Reading a nanobody interface on the S1 domain of bS1c, one trial at a time

The target is the S1 motif domain of the small ribosomal subunit protein bS1c from the red alga Porphyra purpurea. S1 domains are a widespread RNA-binding fold.

Target sequence: DSLLDVRIKGFNKGGMIVNLEGISGFVPNSHLNNFSKNTSSTNKFIKLKLLNVEEKSNNLILSHR

The binder is a nanobody, a single antibody domain that usually meets its target through three loops, CDR1, CDR2 and CDR3. Residues are numbered sequentially along each chain shown, so antibody numbering schemes do not apply.

Starting binder sequence: QVQLQESGGGLVQPGGSLRLSCAASGSISSIYFEGWYRQVPGKERELVATINHNGKPLFADSARGRFTISRGNAKNTVYLQMNNLKPEDTAVYYCWSLREHYTPTHTWGQGTQVTVSS

Predicted complex (target, then binder):
């Protein structure tokens, strides 16, 4: 019940790129647990926990843990 | 529990202006983001403008330069000033916020219609 539904936008070397209602977010690799990275996940929704908001960038930092 | 109520929508001629207000009520909580979205029937709801805790805005390309977003002094109200309105701005406008209330939670208002027509 503390999870947000966010849209998967893609992946980079450091983790997964996501979007919550137009606001960019990121899940570091260490917080992806055993999530399988593949392009078929793009644009699907995933439930993630909000960890922090980076002040300078307005990026959400989230966890699949 | 926070509830959001929009006001200020209506019918306006092309080139005109409207100011939308979003009043927050219920349990007051810390804000991460708040702002405005719009939806045309048959399309996905889209971001128009948001403002973070520190007052830093984010605008969609369609809004940049024409719209401004601001927060009231008491943090209970967020405003969207819409200038130089165009027919393609016609939509239902929704207030939205992401807040810390026991846990991070986001909430939508019920929407206010903006119609730009001659």
């Amino acid at each position: 019940d503390s999870l947000l539904d966010v849209r998967i936008k893609g992946f980079n070397k450091g983790g997964m790129i996501v979007n919550l209602e137009g606001i960019s977010g990121f899940v570091p690799n260490s917080h992806l647990n055993n999530f399988s990275k593949n392009t078929s996940s793009t644009n699907k929704f995933i439930k993630l926990k909000l960890l922090n908001v980076e002040e300078k960038s307005n990026n959400l930092i989230l966890s699949h843990r | 529990q926070v509830q959001l109520q929009e006001s200020g929508g209506g019918l306006v001629q092309p080139g005109g202006s409207l100011r939308l207000s979003c009043a927050a009520s219920g349990s007051i909580s810390s804000i991460y983001f708040e702002g405005w979205y719009r939806q045309v029937p048959g399309k996905e709801r889209e971001l128009v403008a948001t403002i973070n805790h520190n007052g830093k805005p984010l605008f969609a390309d369609s809004a940049r330069g024409r719209f401004t977003i601001s927060r009231g002094n008491a943090k209970n109200t967020v405003y969207l000033q819409m200038n130089n309105l165009k027919p393609e701005d016609t939509a239902v406008y929704y207030c939205w916020s992401l807040r810390e209330h026991y846990t991070p939670t986001h909430t939508w208002g019920q929407g206010t219609q903006v119609t730009v027509s001659s």

Structures and outcomes alike are computed, not measured: each mutation is judged on a modelled complex and how favourable its interface looks. Whether any of these designs binds in reality is unknown.

In the starting model, the binder lies across a greasy patch of the target with a polar rim. From CDR1, Y32 rests against target L50 and V53, while F33 reaches I23, V53, N58 and L60. In CDR2, N52 hydrogen-bonds to target N58, N54 to target E55, and the side chain of binder K56 to the backbone of target K56. In CDR3, W96 covers target L20, E21 and I23, L98 meets L4, T103 meets S2, and P104 meets L50. Framework residues help at the edge: Y37 and W108 sit against target E21, L47 against G22, and E44 forms a salt bridge with R7. This design is the first reference, and each trial is compared with the reference of its moment.

Trial 1. What's F33S + T103L, one mutation in CDR1 and one in CDR3, likely to do to binding?
Prediction: Likely diminish it. F33 fills a mostly greasy pocket formed by target I23, V53, N58 and L60, and S33 keeps only a faint touch on I23. L103 still meets S2 and adds D1, but W96 loses its contact with E21. A small polar serine probably fills the greasy site poorly, though the pair does not separate the two effects. The starting design stays the reference.

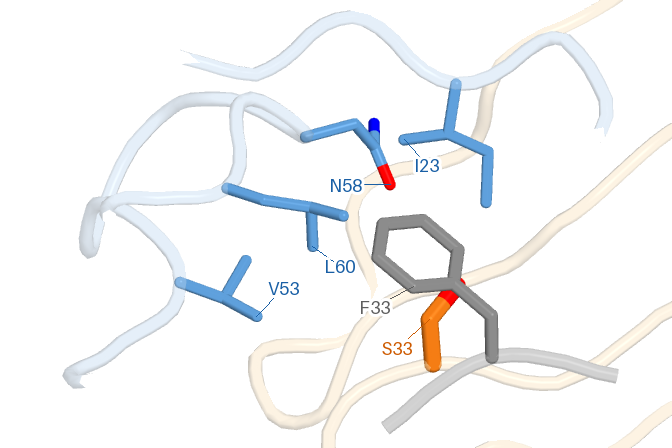
F33S beside target residues I23, V53, N58 and L60, with the old side chain gray, the new one orange and the target's residues blue. Dashes in these pictures mark polar contacts in a single prediction; a bond that most other predictions lack is treated as absent in the text.

Trial 2. State whether Y32Q, in CDR1, is favourable or unfavourable for binding.
Prediction: Unfavourable. Y32 lays its ring on target L50 and V53; Q32 only grazes V53. P104 also lets go of L50, and although L98 picks up L50 and L60, that does not make up the difference. Glutamine is polar and has no ring, so it is probably a poor match for two aliphatic side chains. The reference is unchanged.

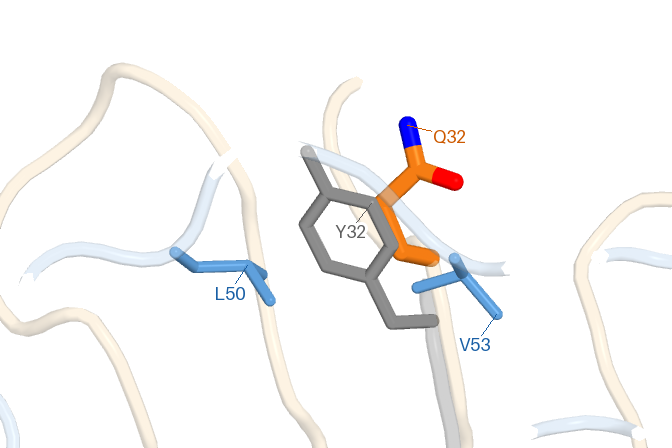
Y32Q beside target residues L50 and V53.

Trial 3. Would N52T, in CDR2, tighten or loosen the grip on the target?
Prediction: Neither, likely. N52 hydrogen-bonds to target N58, and T52 gives that up to sit against V53 instead. The whole binder shifts in the model: Y32 leaves L50 and V53 for L4 and the backbone of S2, and F33 trades V53 for L20. The new contacts seem to offset the old ones. With no gain, the starting design remains the reference.

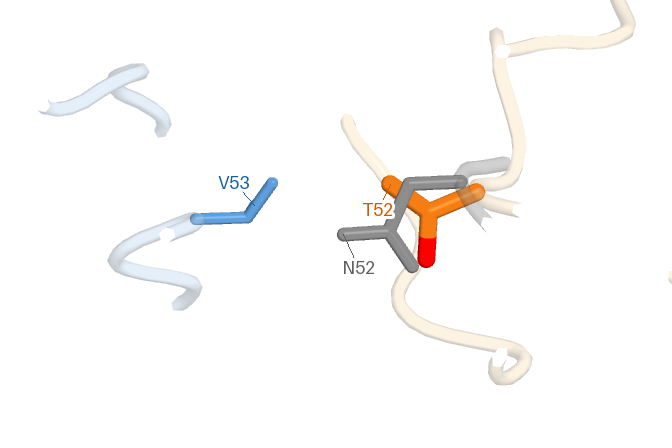
N52T beside target residue V53, with the old binder laid onto the new pose.

Trial 4. I need a binder at least as good as the reference. Does the L58D + L98V variant clear that bar?
Prediction: No, it falls far short. In the reference, L58 in CDR2 makes only slight contact with target G22, while L98 in CDR3 rests on L4. The variant gives no placement reliable enough to read contacts from. D58 brings in a negative charge and V98 is a shorter greasy side chain; either or both could be to blame. The reference holds.

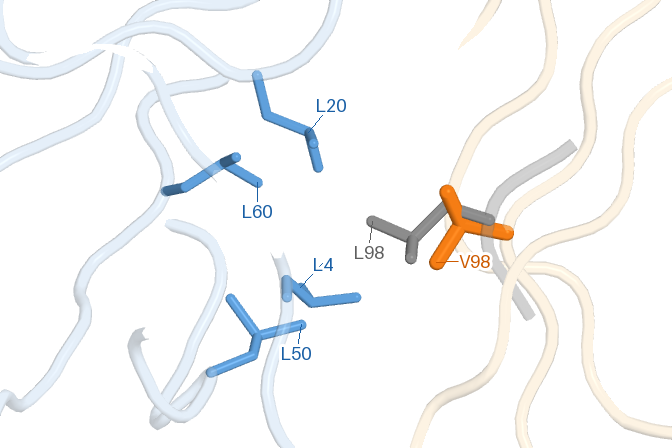
L98V beside target residues L4, L20, L50 and L60, with the variant laid onto the earlier design's pose.

Trial 5. Could W96F + L98K, both in CDR3, cost the binder some of its grip on the target?
Prediction: Yes, the grip loosens, and by a large margin. W96 spans target L20, E21 and I23, and its neighbour L98 sits on L4. Once more the model finds no dependable placement, so there are no new contacts to compare. A charged lysine is an unlikely partner for greasy L4, and phenylalanine is smaller than tryptophan, but the shares of the loss are unknown. The starting design stays the reference.

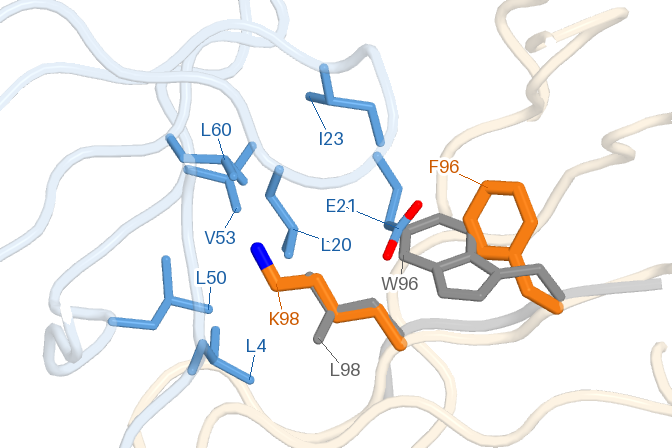
W96F and L98K beside target residues L4, L20, E21, I23, L50, V53 and L60, with the variant laid onto the earlier design's pose.

Trial 6. I wonder if you could help me understand the effect of Y32I + H106V on how well the binder recognises the target.
Prediction: Recognition suffers. Y32 covers target L50 and V53, while H106 in CDR3 only brushes L4, L20 and E21. The variant's placement is too uncertain to interpret. I32 is greasy, but it lacks the aromatic ring, which may matter here; the change at H106 clouds the answer. The reference does not move.

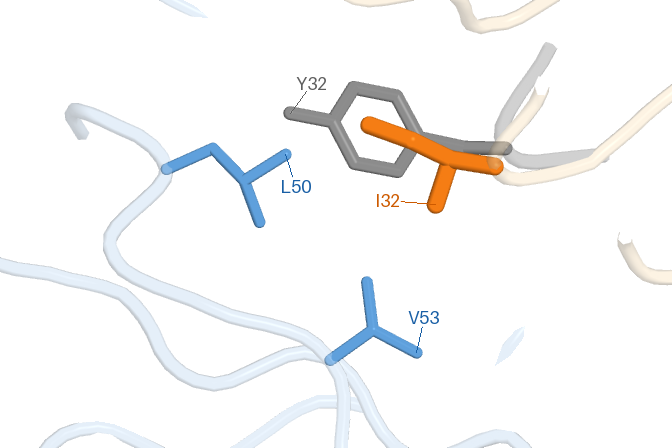
Y32I beside target residues L50 and V53.

Trial 7. What's L58T + T103G, in CDR2 and CDR3, likely to do to binding?
Prediction: Likely enhance it. L58 does little in the reference beyond a light touch on target G22, whereas T58 hydrogen-bonds to target N58. The backbone of binder K56 also bonds to N58, T50 settles on I23, and L98 extends to L20. G103 keeps only a trace of the old contact with S2. A polar side chain facing polar N58 is a plausible reason, but the pair is untested singly. Both mutations are carried forward in the new reference.

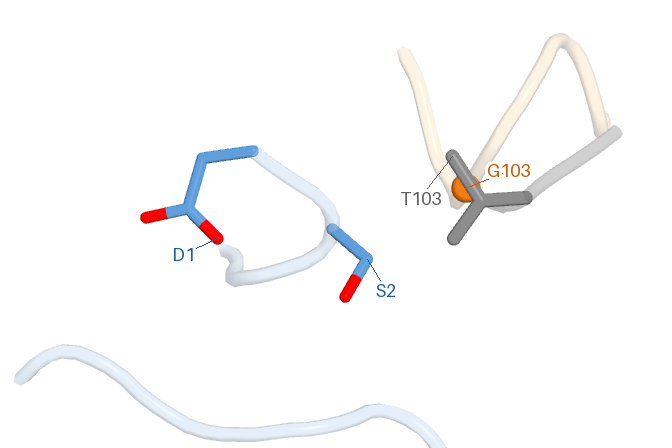
T103G beside target residues D1 and S2.

Trial 8. State whether Y32T is favourable or unfavourable for binding.
Prediction: Unfavourable. Y32 sits on target L50 and V53, and T32 has no steady contact with the target at all. L98 moves onto L50 but leaves L20, F33 loses L60, and the bond from T58 to N58 disappears. Threonine is probably too small to cover this greasy ground. The design from trial 7 stays the reference.

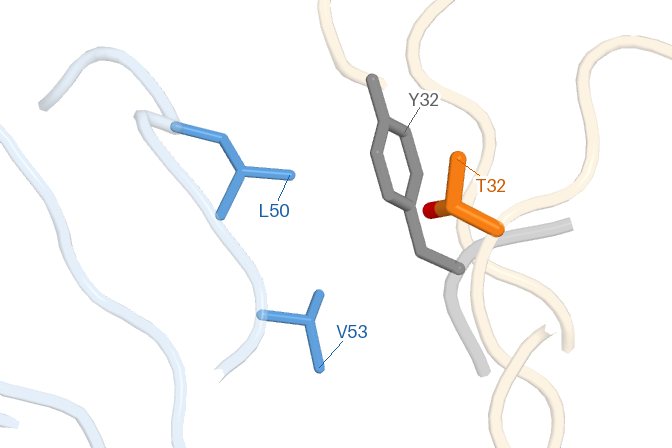
Y32T beside target residues L50 and V53.

Trial 9. Would F33Y tighten or loosen the grip on the target?
Prediction: Loosen it. Y33 keeps all the packing of F33 against target I23, V53, N58 and L60, and adds hydrogen bonds to both the side chain and the backbone of N58. In exchange, T58 and the backbone of K56 lose their bonds to N58, and P104 loses S2. The new bonds may simply displace existing ones. The reference is kept.

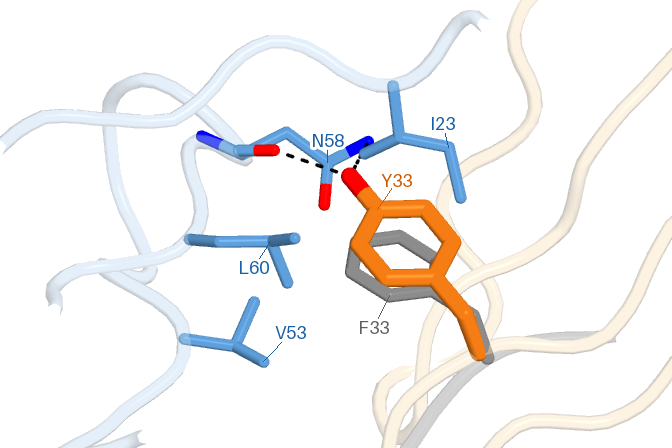
F33Y beside target residues I23, V53, N58 and L60.

Trial 10. I need a binder at least as good as the reference. Does the P104L variant, changed in CDR3, clear that bar?
Prediction: No, it falls short. P104 touches target S2, L4 and L50. L104 touches the same residues, and its backbone gains a hydrogen bond to S2. The contacts therefore do not explain the loss. P104 stays in the reference.

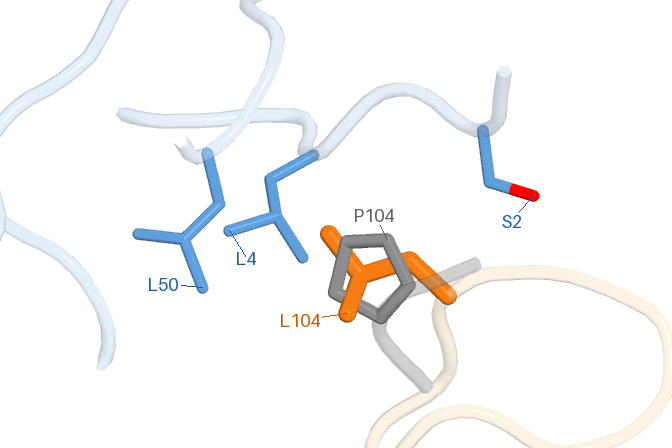
P104L beside target residues S2, L4 and L50.

Trial 11. Could G103F + H106N, both in CDR3, cost the binder some of its grip on the target?
Prediction: Yes, the grip loosens. G103 hardly meets target S2, while F103 rests firmly on it. N106 keeps faint touches on L4 and L20 but drops E21. E44 regains its salt bridge with R7, yet T50 leaves I23, and both T58 and the backbone of K56 lose their bonds to N58. Bulky F103 may disturb the fit, although H106N could share the blame. The reference stands.

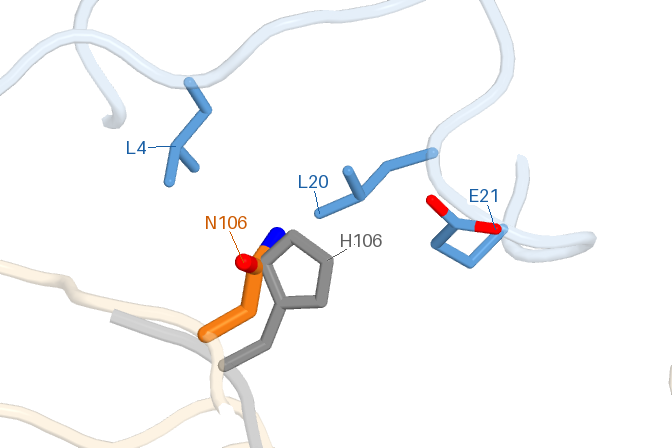
H106N beside target residues L4, L20 and E21.

Trial 12. I wonder if you could help me understand the effect of P104A on how well the binder recognises the target.
Prediction: Recognition improves. P104 meets target S2, L4 and L50, and A104 keeps only L50. The backbones of Y102 and S2 now hydrogen-bond to each other, while the bonds to N58 from T58 and the backbone of K56 are lost. A smaller side chain may let the loop settle closer to S2. A104 is carried forward in the new reference.

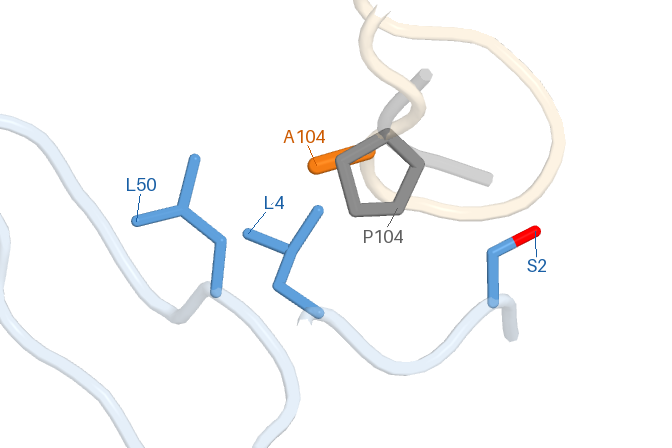
P104A beside target residues S2, L4 and L50.

Trial 13. What's L98W + G103S, both in CDR3, likely to do to binding?
Prediction: Likely diminish it, severely. L98 nestles against target L4 and L20, and G103 only skims D1. The variant has no trustworthy placement, so its contacts cannot be read. Tryptophan is much larger than leucine and may not fit the same space, but G103S is not ruled out as a contributor. The design from trial 12 remains the reference.

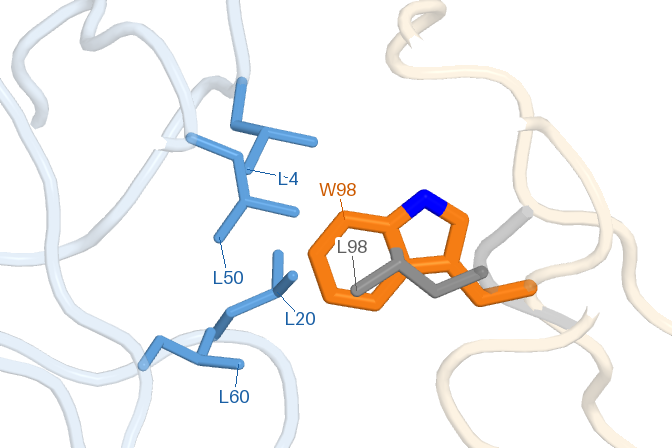
L98W beside target residues L4, L20, L50 and L60.

Trial 14. State whether Y32S + N54K, in CDR1 and CDR2, is favourable or unfavourable for binding.
Prediction: Unfavourable, strongly so. S32 leaves only a light touch on target L50 and V53, where Y32 sat firmly. K54 lies against E55 in place of the hydrogen bond from N54. T50 and the backbone of K56 gain bonds to N58, and N52 gains one to the backbone of E55, but the Y102 bond to S2 is lost. The missing aromatic ring is a likely factor, not an isolated one. The reference stays put.

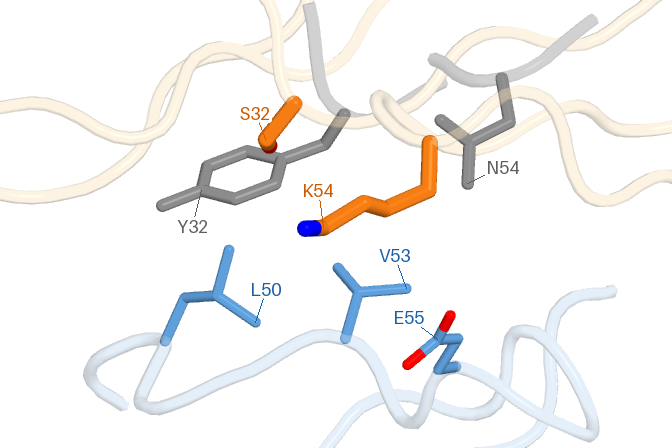
Y32S and N54K beside target residues L50, V53 and E55.

Trial 15. Would F33V + N54H, in CDR1 and CDR2, tighten or loosen the grip on the target?
Prediction: Tighten it. V33 has much weaker contact than F33, with light touches on target I23, N58 and L60. H54 rests against E55 where N54 hydrogen-bonded to it. T50 gains a bond to N58, N52 gains one to the backbone of E55, and binder K56 settles on target K56. These polar gains may outweigh the thinner packing at V33, but the pair gives neither mutation the credit. Both are carried forward in the new reference.

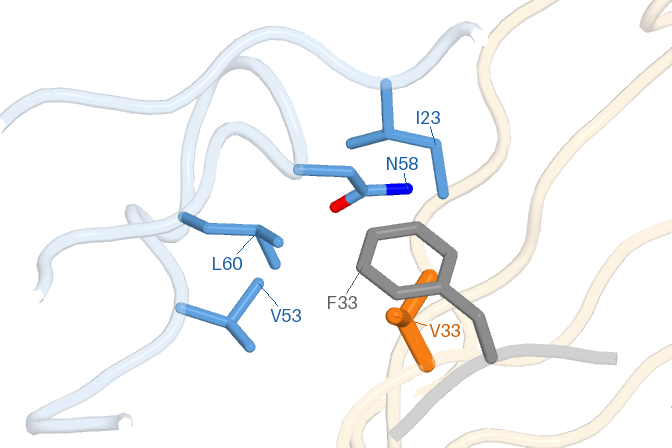
F33V beside target residues I23, V53, N58 and L60.

Trial 16. I need a binder at least as good as the reference. Does the Y32L + W96H variant clear that bar?
Prediction: No, it falls far short. L32 holds V53 but gives up L50. H96 is left with a faint touch on I23, where W96 covered L20, E21 and I23. V33 gains V53 and L98 gains L60, but T50 drops I23. Two aromatic side chains give way to smaller ones, which probably uncovers much of the greasy patch. The reference is unchanged.

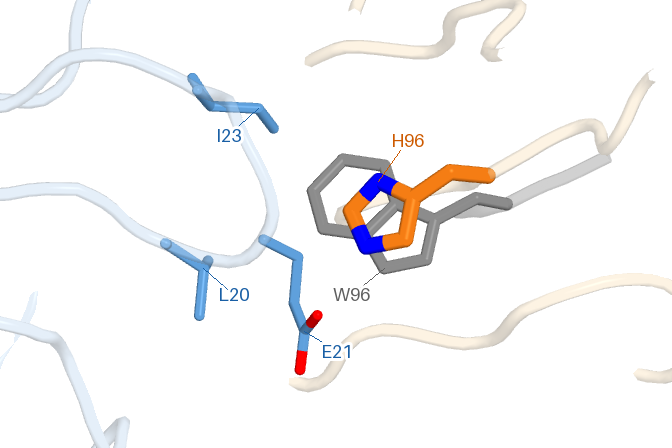
W96H beside target residues L20, E21 and I23.

Trial 17. Could T105V, in CDR3, cost the binder some of its grip on the target?
Prediction: No, the grip stays as before. T105 only brushes target S2, and V105 does the same. A side chain with so little contact probably has little influence. T105 is retained.

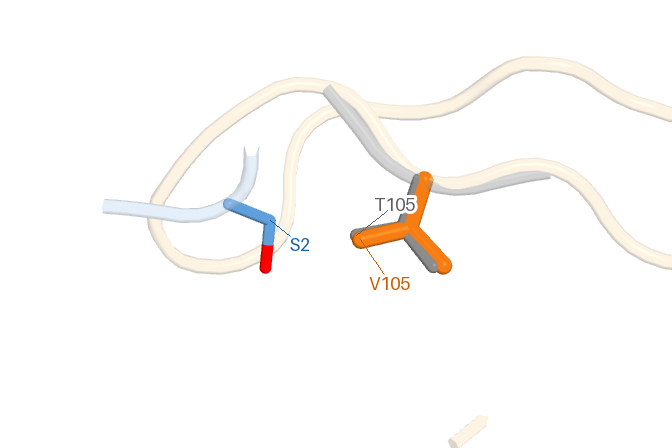
T105V beside target residue S2.

The best design overall is the one from trial 15. It carries F33V, N54H, L58T, T103G and P104A, and is predicted to bind far better than the starting design.

Final binder sequence: QVQLQESGGGLVQPGGSLRLSCAASGSISSIYVEGWYRQVPGKERELVATINHHGKPTFADSARGRFTISRGNAKNTVYLQMNNLKPEDTAVYYCWSLREHYGATHTWGQGTQVTVSS

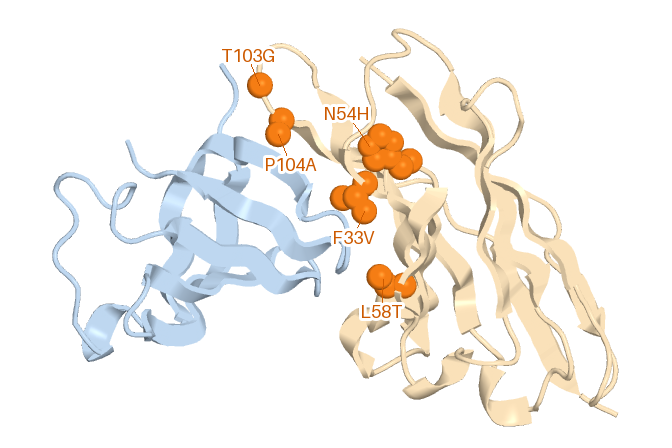
The whole final complex, with the target in pale blue, the binder in pale orange and the side chains that differ from the start as orange spheres.

What does this target want from a binder? The predictions favor an aromatic side chain at position 32, over target L50 and V53. Glutamine and threonine each fare worse there alone, and serine, isoleucine and leucine do so in pairs. They also favor keeping W96 over L20, E21 and I23, and L98 over L4. Every change at those two positions comes out far worse, but always alongside another mutation, so that advice is less certain.

Around the greasy centre, the predictions favor polar partners for N58 and E55. T50, N52 and T58 all face N58 in the final model, and N52 also bonds to the backbone of E55. H54 sits against E55. N52T comes out even, so that position has some freedom. Position 33 is subtler: tyrosine loses ground alone, serine does so in a pair, and valine appears in a winning pair.

Near S2, small residues look best. Alanine at 104 helps on its own where leucine hurts, and glycine at 103 belongs to a winning pair, while larger residues there appear only in losing ones. On the framework, Y37 and W108 hold E21 in the final model and were never varied, so keeping them is the cautious choice. The things to avoid are polar or small replacements for Y32, charge at 98, and bulk at 104.